Biochemist: The target is a TPM domain-containing protein from candidate-phyla bacteria, possibly one domain of it: MKVTPENILTEQEKIMLQAGINTAESRTTGRIRVHIEKKAGRDPFERARAVFETYSLNNSTDKNCVLLYISTADRKFVVFADDGINGKVPEGFWKHVSDSVTGKLKEGQFSIGLTAAVNLTGSMLADFFPAISINEAAQ

The starting nanobody, numbered sequentially along its chain: QVQLVESGGGLVQAGGSLRLSCAASGSIGVIRAVGWYRQAPGKQRELVAAIFSSGDTLYADSVKGRFTLSRDNAKNTVYLQMNSLKPEDTAVYYCNVIARPEYWGQGTQVTVSS

Structural biologist: Every structure and binding outcome here is a computer prediction, not a measurement.

Biochemist: What does A33->K do in the nanobody's CDR1?

Structural biologist: It is predicted to be severely damaging. A33 rests against the target's D127 and hydrogen-bonds to it through the backbone, whereas the mutant has no reliable placement. Lysine could complement that aspartate's charge, but is probably too long for the space.

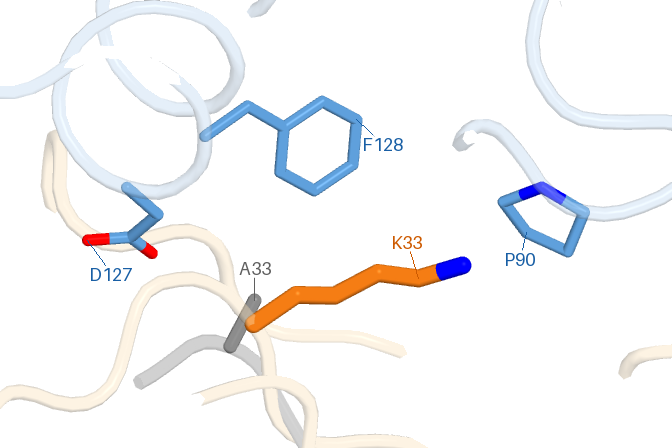
A33->K overlaid on the template's pose near target P90, D127 and F128, with the old side chain gray, the new one orange and target residues blue. Here and below, any dashes link polar atoms that lie close in one sampled model; a bond that most other predictions lack is treated as absent in the text.

Biochemist: What about R32->S in CDR1 with F52->N in CDR2?

Structural biologist: Computed binding drops sharply. R32 hydrogen-bonds to the backbone of target D127, and F52 lies against target F93, S123, M124 and D127. The model cannot settle on a complex with the smaller, polar replacements, and either could be responsible.

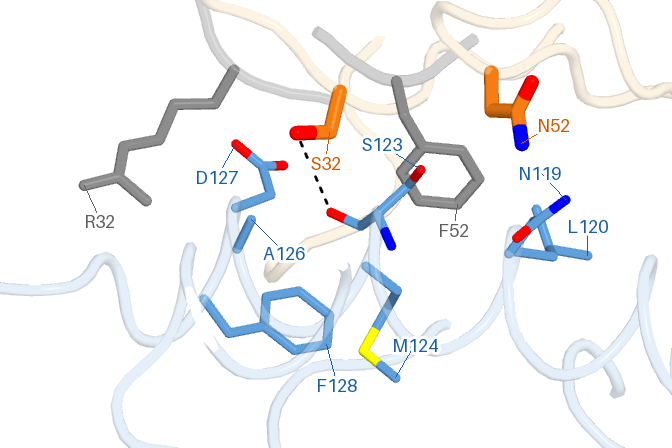
F52->N and R32->S near target S123, M124 and D127.

Biochemist: And F52->A alone?

Structural biologist: Predicted binding is weaker, and the docking becomes uncertain. A methyl group presumably cannot cover the greasy surface that target F93 and M124 offer the ring.

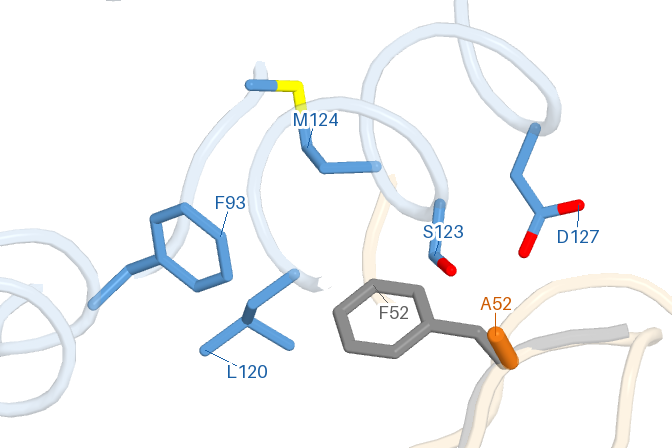
F52->A overlaid on the template's pose near target F93 and M124.

Biochemist: How does F52->I fare with Y59->H, also in CDR2?

Structural biologist: That mutant is far less likely to bind, by the model, and finds no dependable pose. Isoleucine is hydrophobic but lacks the ring's broad, flat face. Y59 has no stable target contact, though its replacement may still contribute.

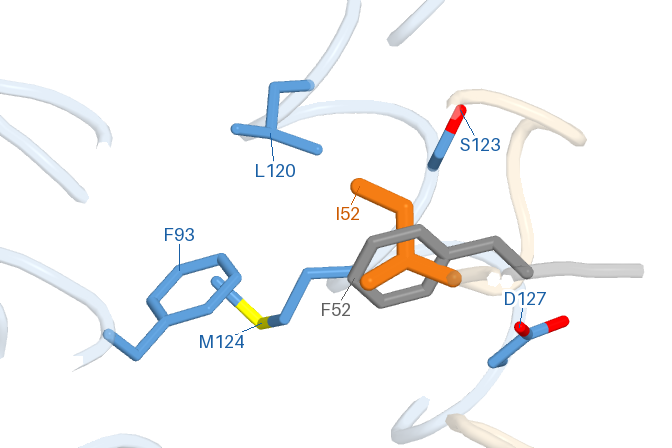
F52->I overlaid on the template's pose near target F93, L120 and M124.

Biochemist: Suppose F52->I comes with Y59->V instead?

Structural biologist: Predicted binding is again much weaker, with no clear docking. The shared isoleucine points to the missing ring, but both mutants also give up the tyrosine, so the causes remain entangled.

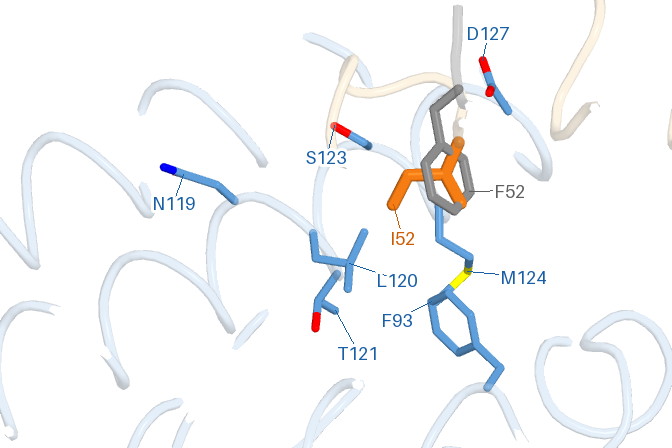
F52->I overlaid on the template's pose near target F93, S123 and M124.

Biochemist: What happens with V30->R and A33->V in CDR1, plus F52->L?

Structural biologist: Together they are predicted to impair binding greatly, leaving no trustworthy complex. V30 has no lasting target contact, but valine adds bulk beside target D127 and leucine removes the ring from target F93 and M124. No single mutation can be blamed.

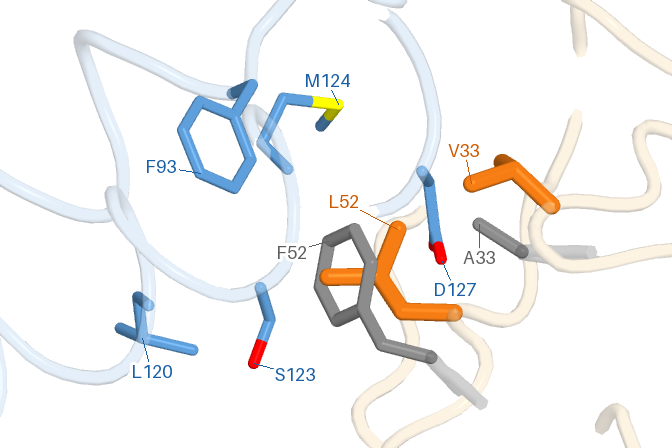
F52->L and A33->V near target F93, M124 and D127.

Biochemist: Take R32->K, L58->G in CDR2 and R100->D in CDR3.

Structural biologist: Computed binding falls steeply, and the pose is unresolved. Glycine removes the side chain that meets target H96 and L120, while lysine alters the group bonding to target D127. The charge reverses at nanobody position 100, which has no consistent contact.

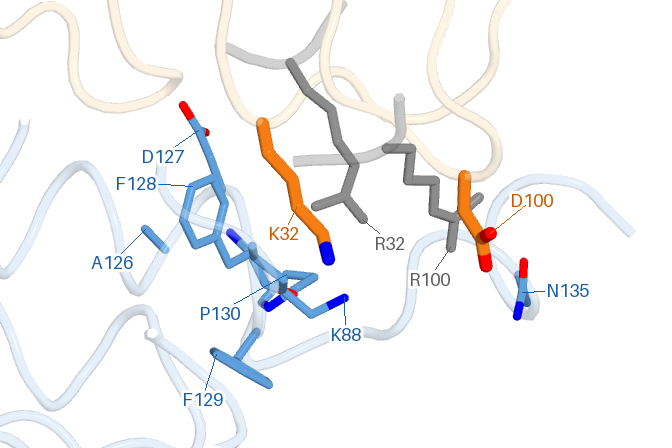
R32->K and R100->D overlaid on the template's pose near target K88, D127 and P130.

Biochemist: And just R32->K with R100->D?

Structural biologist: The pair is also predicted to be very damaging, with no convincing placement. Retaining L58 does not rescue it, so the trouble lies with the lysine, the aspartate or their combination.

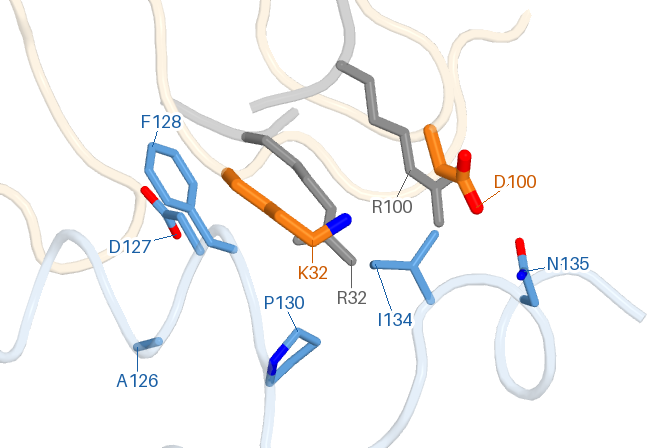
R32->K and R100->D overlaid on the template's pose near target D127, F128 and P130.

Biochemist: What if R32->K is paired with G29->H in CDR1?

Structural biologist: This is predicted to be advantageous, and it becomes the template. K32 leans on target D127 in place of arginine's hydrogen bond, keeping a positive charge near the acid. Neither residue at 29 holds a target contact. Nanobody L58 gains target V97, I98 gains target F93, and R100 forms a backbone hydrogen bond with target K88. Credit cannot be divided, but lysine is workable here, casting suspicion on the earlier R100->D.

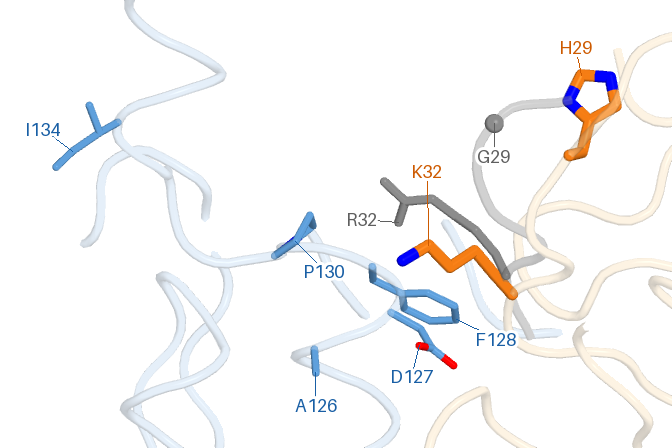
R32->K and G29->H near target D127, F128 and P130.

Biochemist: How about A33->D and L58->I, with I98->Y in CDR3?

Structural biologist: Predicted binding is far weaker, and the model cannot place the nanobody reliably. Aspartate would put like charge beside target D127. The other mutations reshape L58, which touches target F93, H96 and V97, and I98, which touches target F93 and F128. Repulsion and crowding are both plausible.

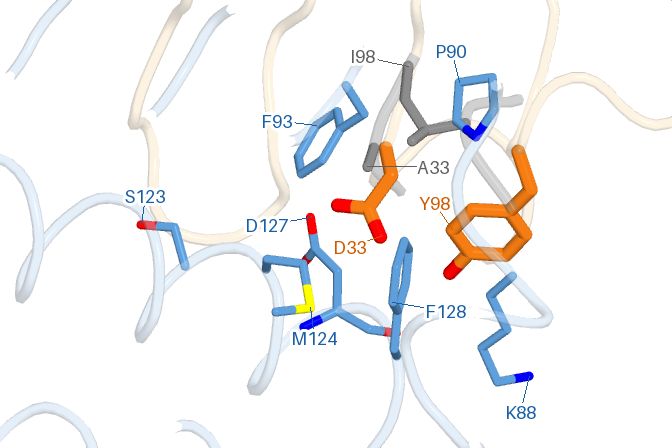
I98->Y and A33->D overlaid on the template's pose near target F93, D127 and F128.

Biochemist: What does A99->P do in CDR3?

Structural biologist: Computed binding goes up, so the template takes the proline. Like alanine, it sits against target K88 and F128, and framework L47 now reaches target P90. That comes despite losing the backbone bonds from A33 to target D127 and R100 to target K88, plus I98's contact with target F93. Proline may stiffen the loop in a useful shape.

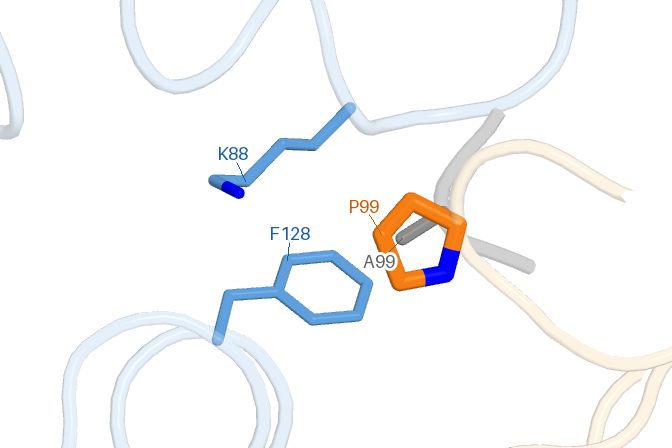
A99->P beside target K88 and F128.

Biochemist: Consider A33->V and Y59->I, with E102->R in CDR3.

Structural biologist: The mutant is less likely to bind, by the model. Valine fits against target D127 and F128, which alanine now only grazes, but Y59's faint touch on target H96 disappears. Position 102 stays out of contact. Nanobody Y37, L47 and I98 also lose their hold on target P90, F93 and F128, respectively.

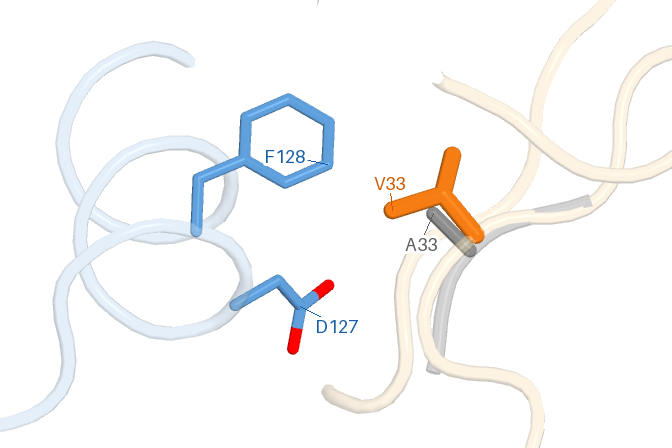
A33->V beside target D127 and F128.

Biochemist: And Y59->I by itself?

Structural biologist: It is predicted to impair binding, so it could account for the previous decline. Losing a glancing contact with target H96 explains little; the tyrosine may instead support the shape of CDR2.

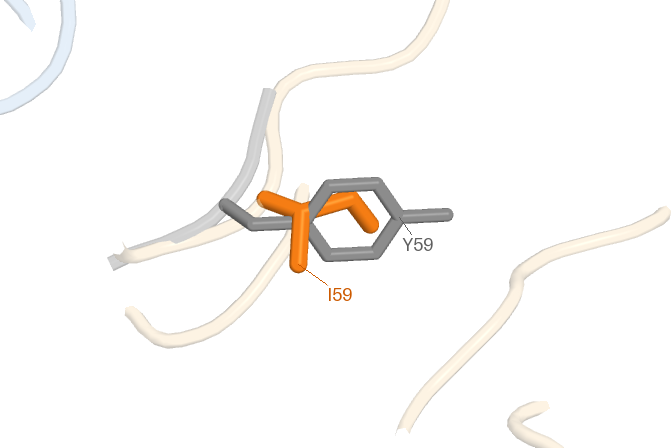
Y59->I, with no target residue near enough to draw.

Biochemist: What about I28->T and V30->S in CDR1, with E102->R?

Structural biologist: Predicted binding is stronger, and all three enter the template. None of these positions keeps a target contact before or after, so contacts do not explain it. Polar side chains may simply suit the exposed part of CDR1.

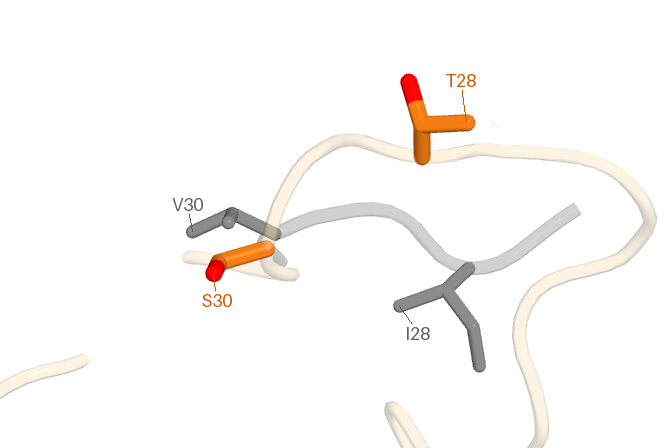
V30->S and I28->T, with no target residue near enough to draw.

Biochemist: How does K32->V fare?

Structural biologist: Computed binding goes down a long way. Lysine lies along target D127, while the valine mutant has no credible pose. A short, branched, neutral side chain probably supplies neither the reach nor the charge of lysine or arginine.

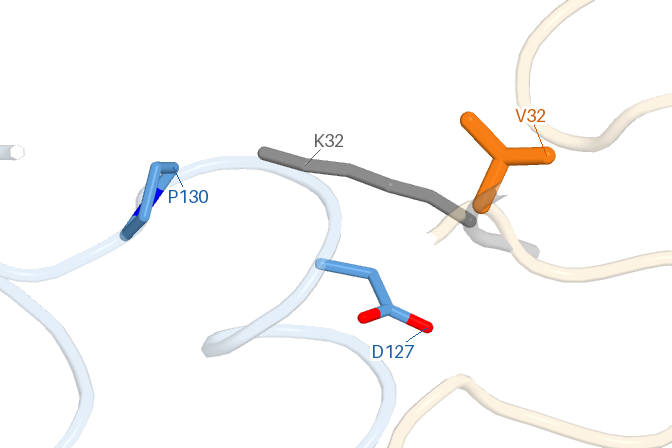
K32->V near target D127 and P130.

Biochemist: And A33->I together with R100->E?

Structural biologist: The pair is predicted to improve binding and is carried forward. Isoleucine nestles against target D127 and F128, which alanine hardly reaches. R100's backbone bond to target K88, present again in the template, gives way to E100 resting on target P90. Either mutation may help, and negative charge alone seems a poor explanation for the earlier R100->D results.

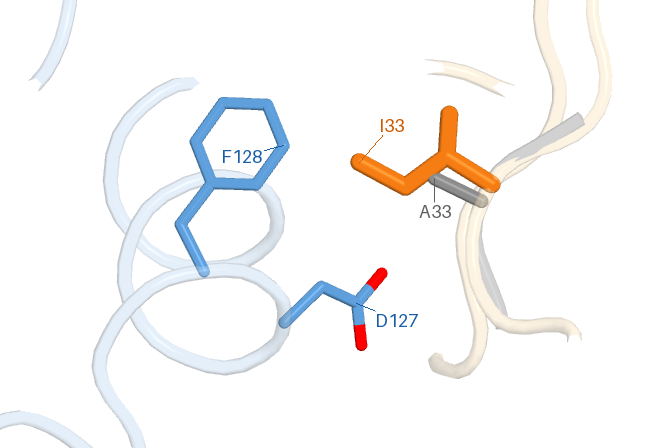
A33->I beside target D127 and F128.

Biochemist: What does I33->L do?

Structural biologist: That swap is predicted to be highly damaging. Leucine still meets target D127 and F128, but nanobody L58 loses target L120 and E100 loses target P90. Branching one carbon farther from the backbone may shift how the whole nanobody sits.

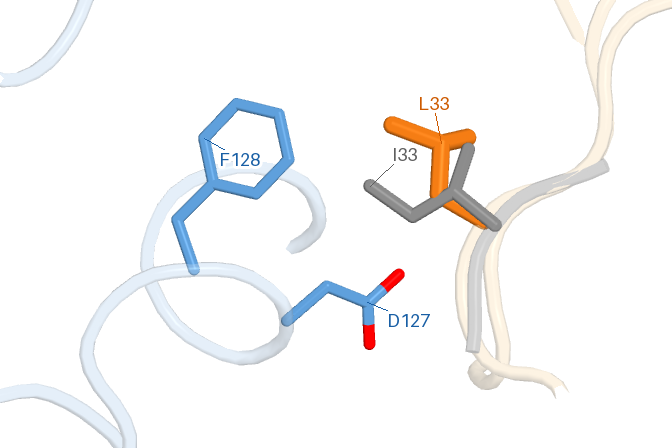
I33->L beside target D127 and F128.

Biochemist: What about D56->E and L58->D in CDR2, with P99->A?

Structural biologist: By the model, this mutant is much less likely to bind. E56 keeps the hydrogen bond to target S123 and adds a salt bridge to target R27. D58 hydrogen-bonds to target H96 and still touches L120, but abandons target F93 and V97. A99 loses proline's contacts with target K88 and F128. Nanobody I33 gains target M124, yet Y37 leaves target P90, and hydrogen bonds from L47 to target H96 and S54 to target S123 vanish. The new polar contacts apparently cannot repay these losses.

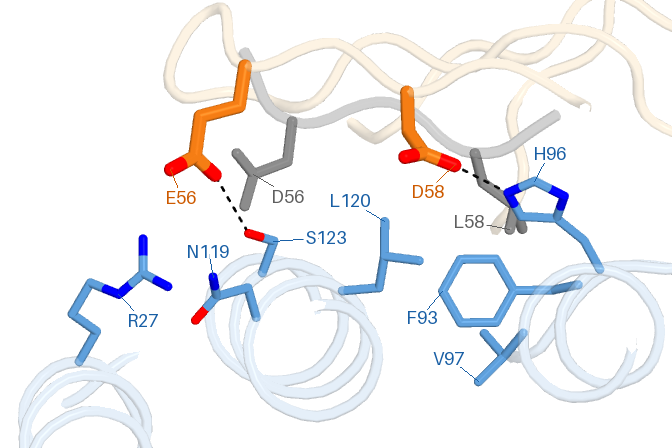
L58->D and D56->E near target R27, F93, H96 and S123.

Biochemist: Which design comes out best overall?

Structural biologist: The template carrying I28->T, G29->H, V30->S, R32->K, A33->I, A99->P, R100->E and E102->R. Its predicted binding is far stronger than the starting nanobody's, and the model is confident in its interface.

Its sequence is: QVQLVESGGGLVQAGGSLRLSCAASGSTHSIKIVGWYRQAPGKQRELVAAIFSSGDTLYADSVKGRFTLSRDNAKNTVYLQMNSLKPEDTAVYYCNVIPEPRYWGQGTQVTVSS

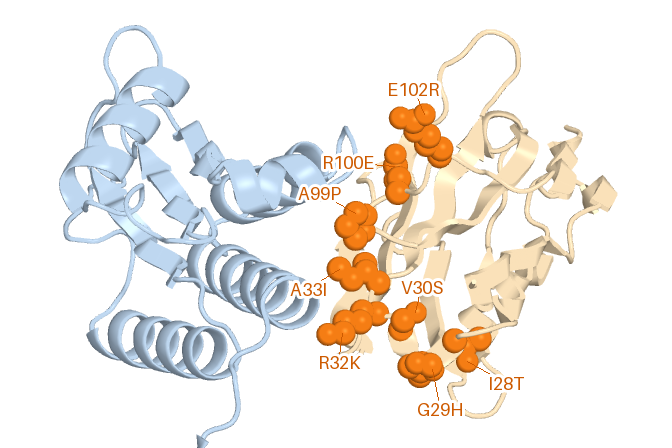
The whole final complex, with the target pale blue, the nanobody pale orange and side chains differing from the start as orange spheres.

Biochemist: So what does this target want from a binder?

Structural biologist: The predictions favor hydrophobic cover for its helical face. The nanobody's aromatic F52 meets target F93, L120, S123 and M124, while L58 spans target F93, H96, V97 and L120. Nanobody I33, I98 and P99 gather around target F128, with isoleucine much preferred to leucine at 33 and proline to alanine at 99. Framework Y37 rests on target P90, and L47 on target F93 and H96.

Around that core, they favor a long, positive side chain at nanobody position 32 beside target D127, and retain small polar partners: S53 for target D127, and S54 and D56 for target S123. Nanobody K64 also hydrogen-bonds to target S100, although D61 sits near the like-charged target D99.

They disfavor shrinking the nanobody's F52, putting valine at 32 or charge at 33, and replacing Y59 with isoleucine. With less certainty, since several mutations come together, they also argue against trading the hydrophobic contacts of L58 for polar ones.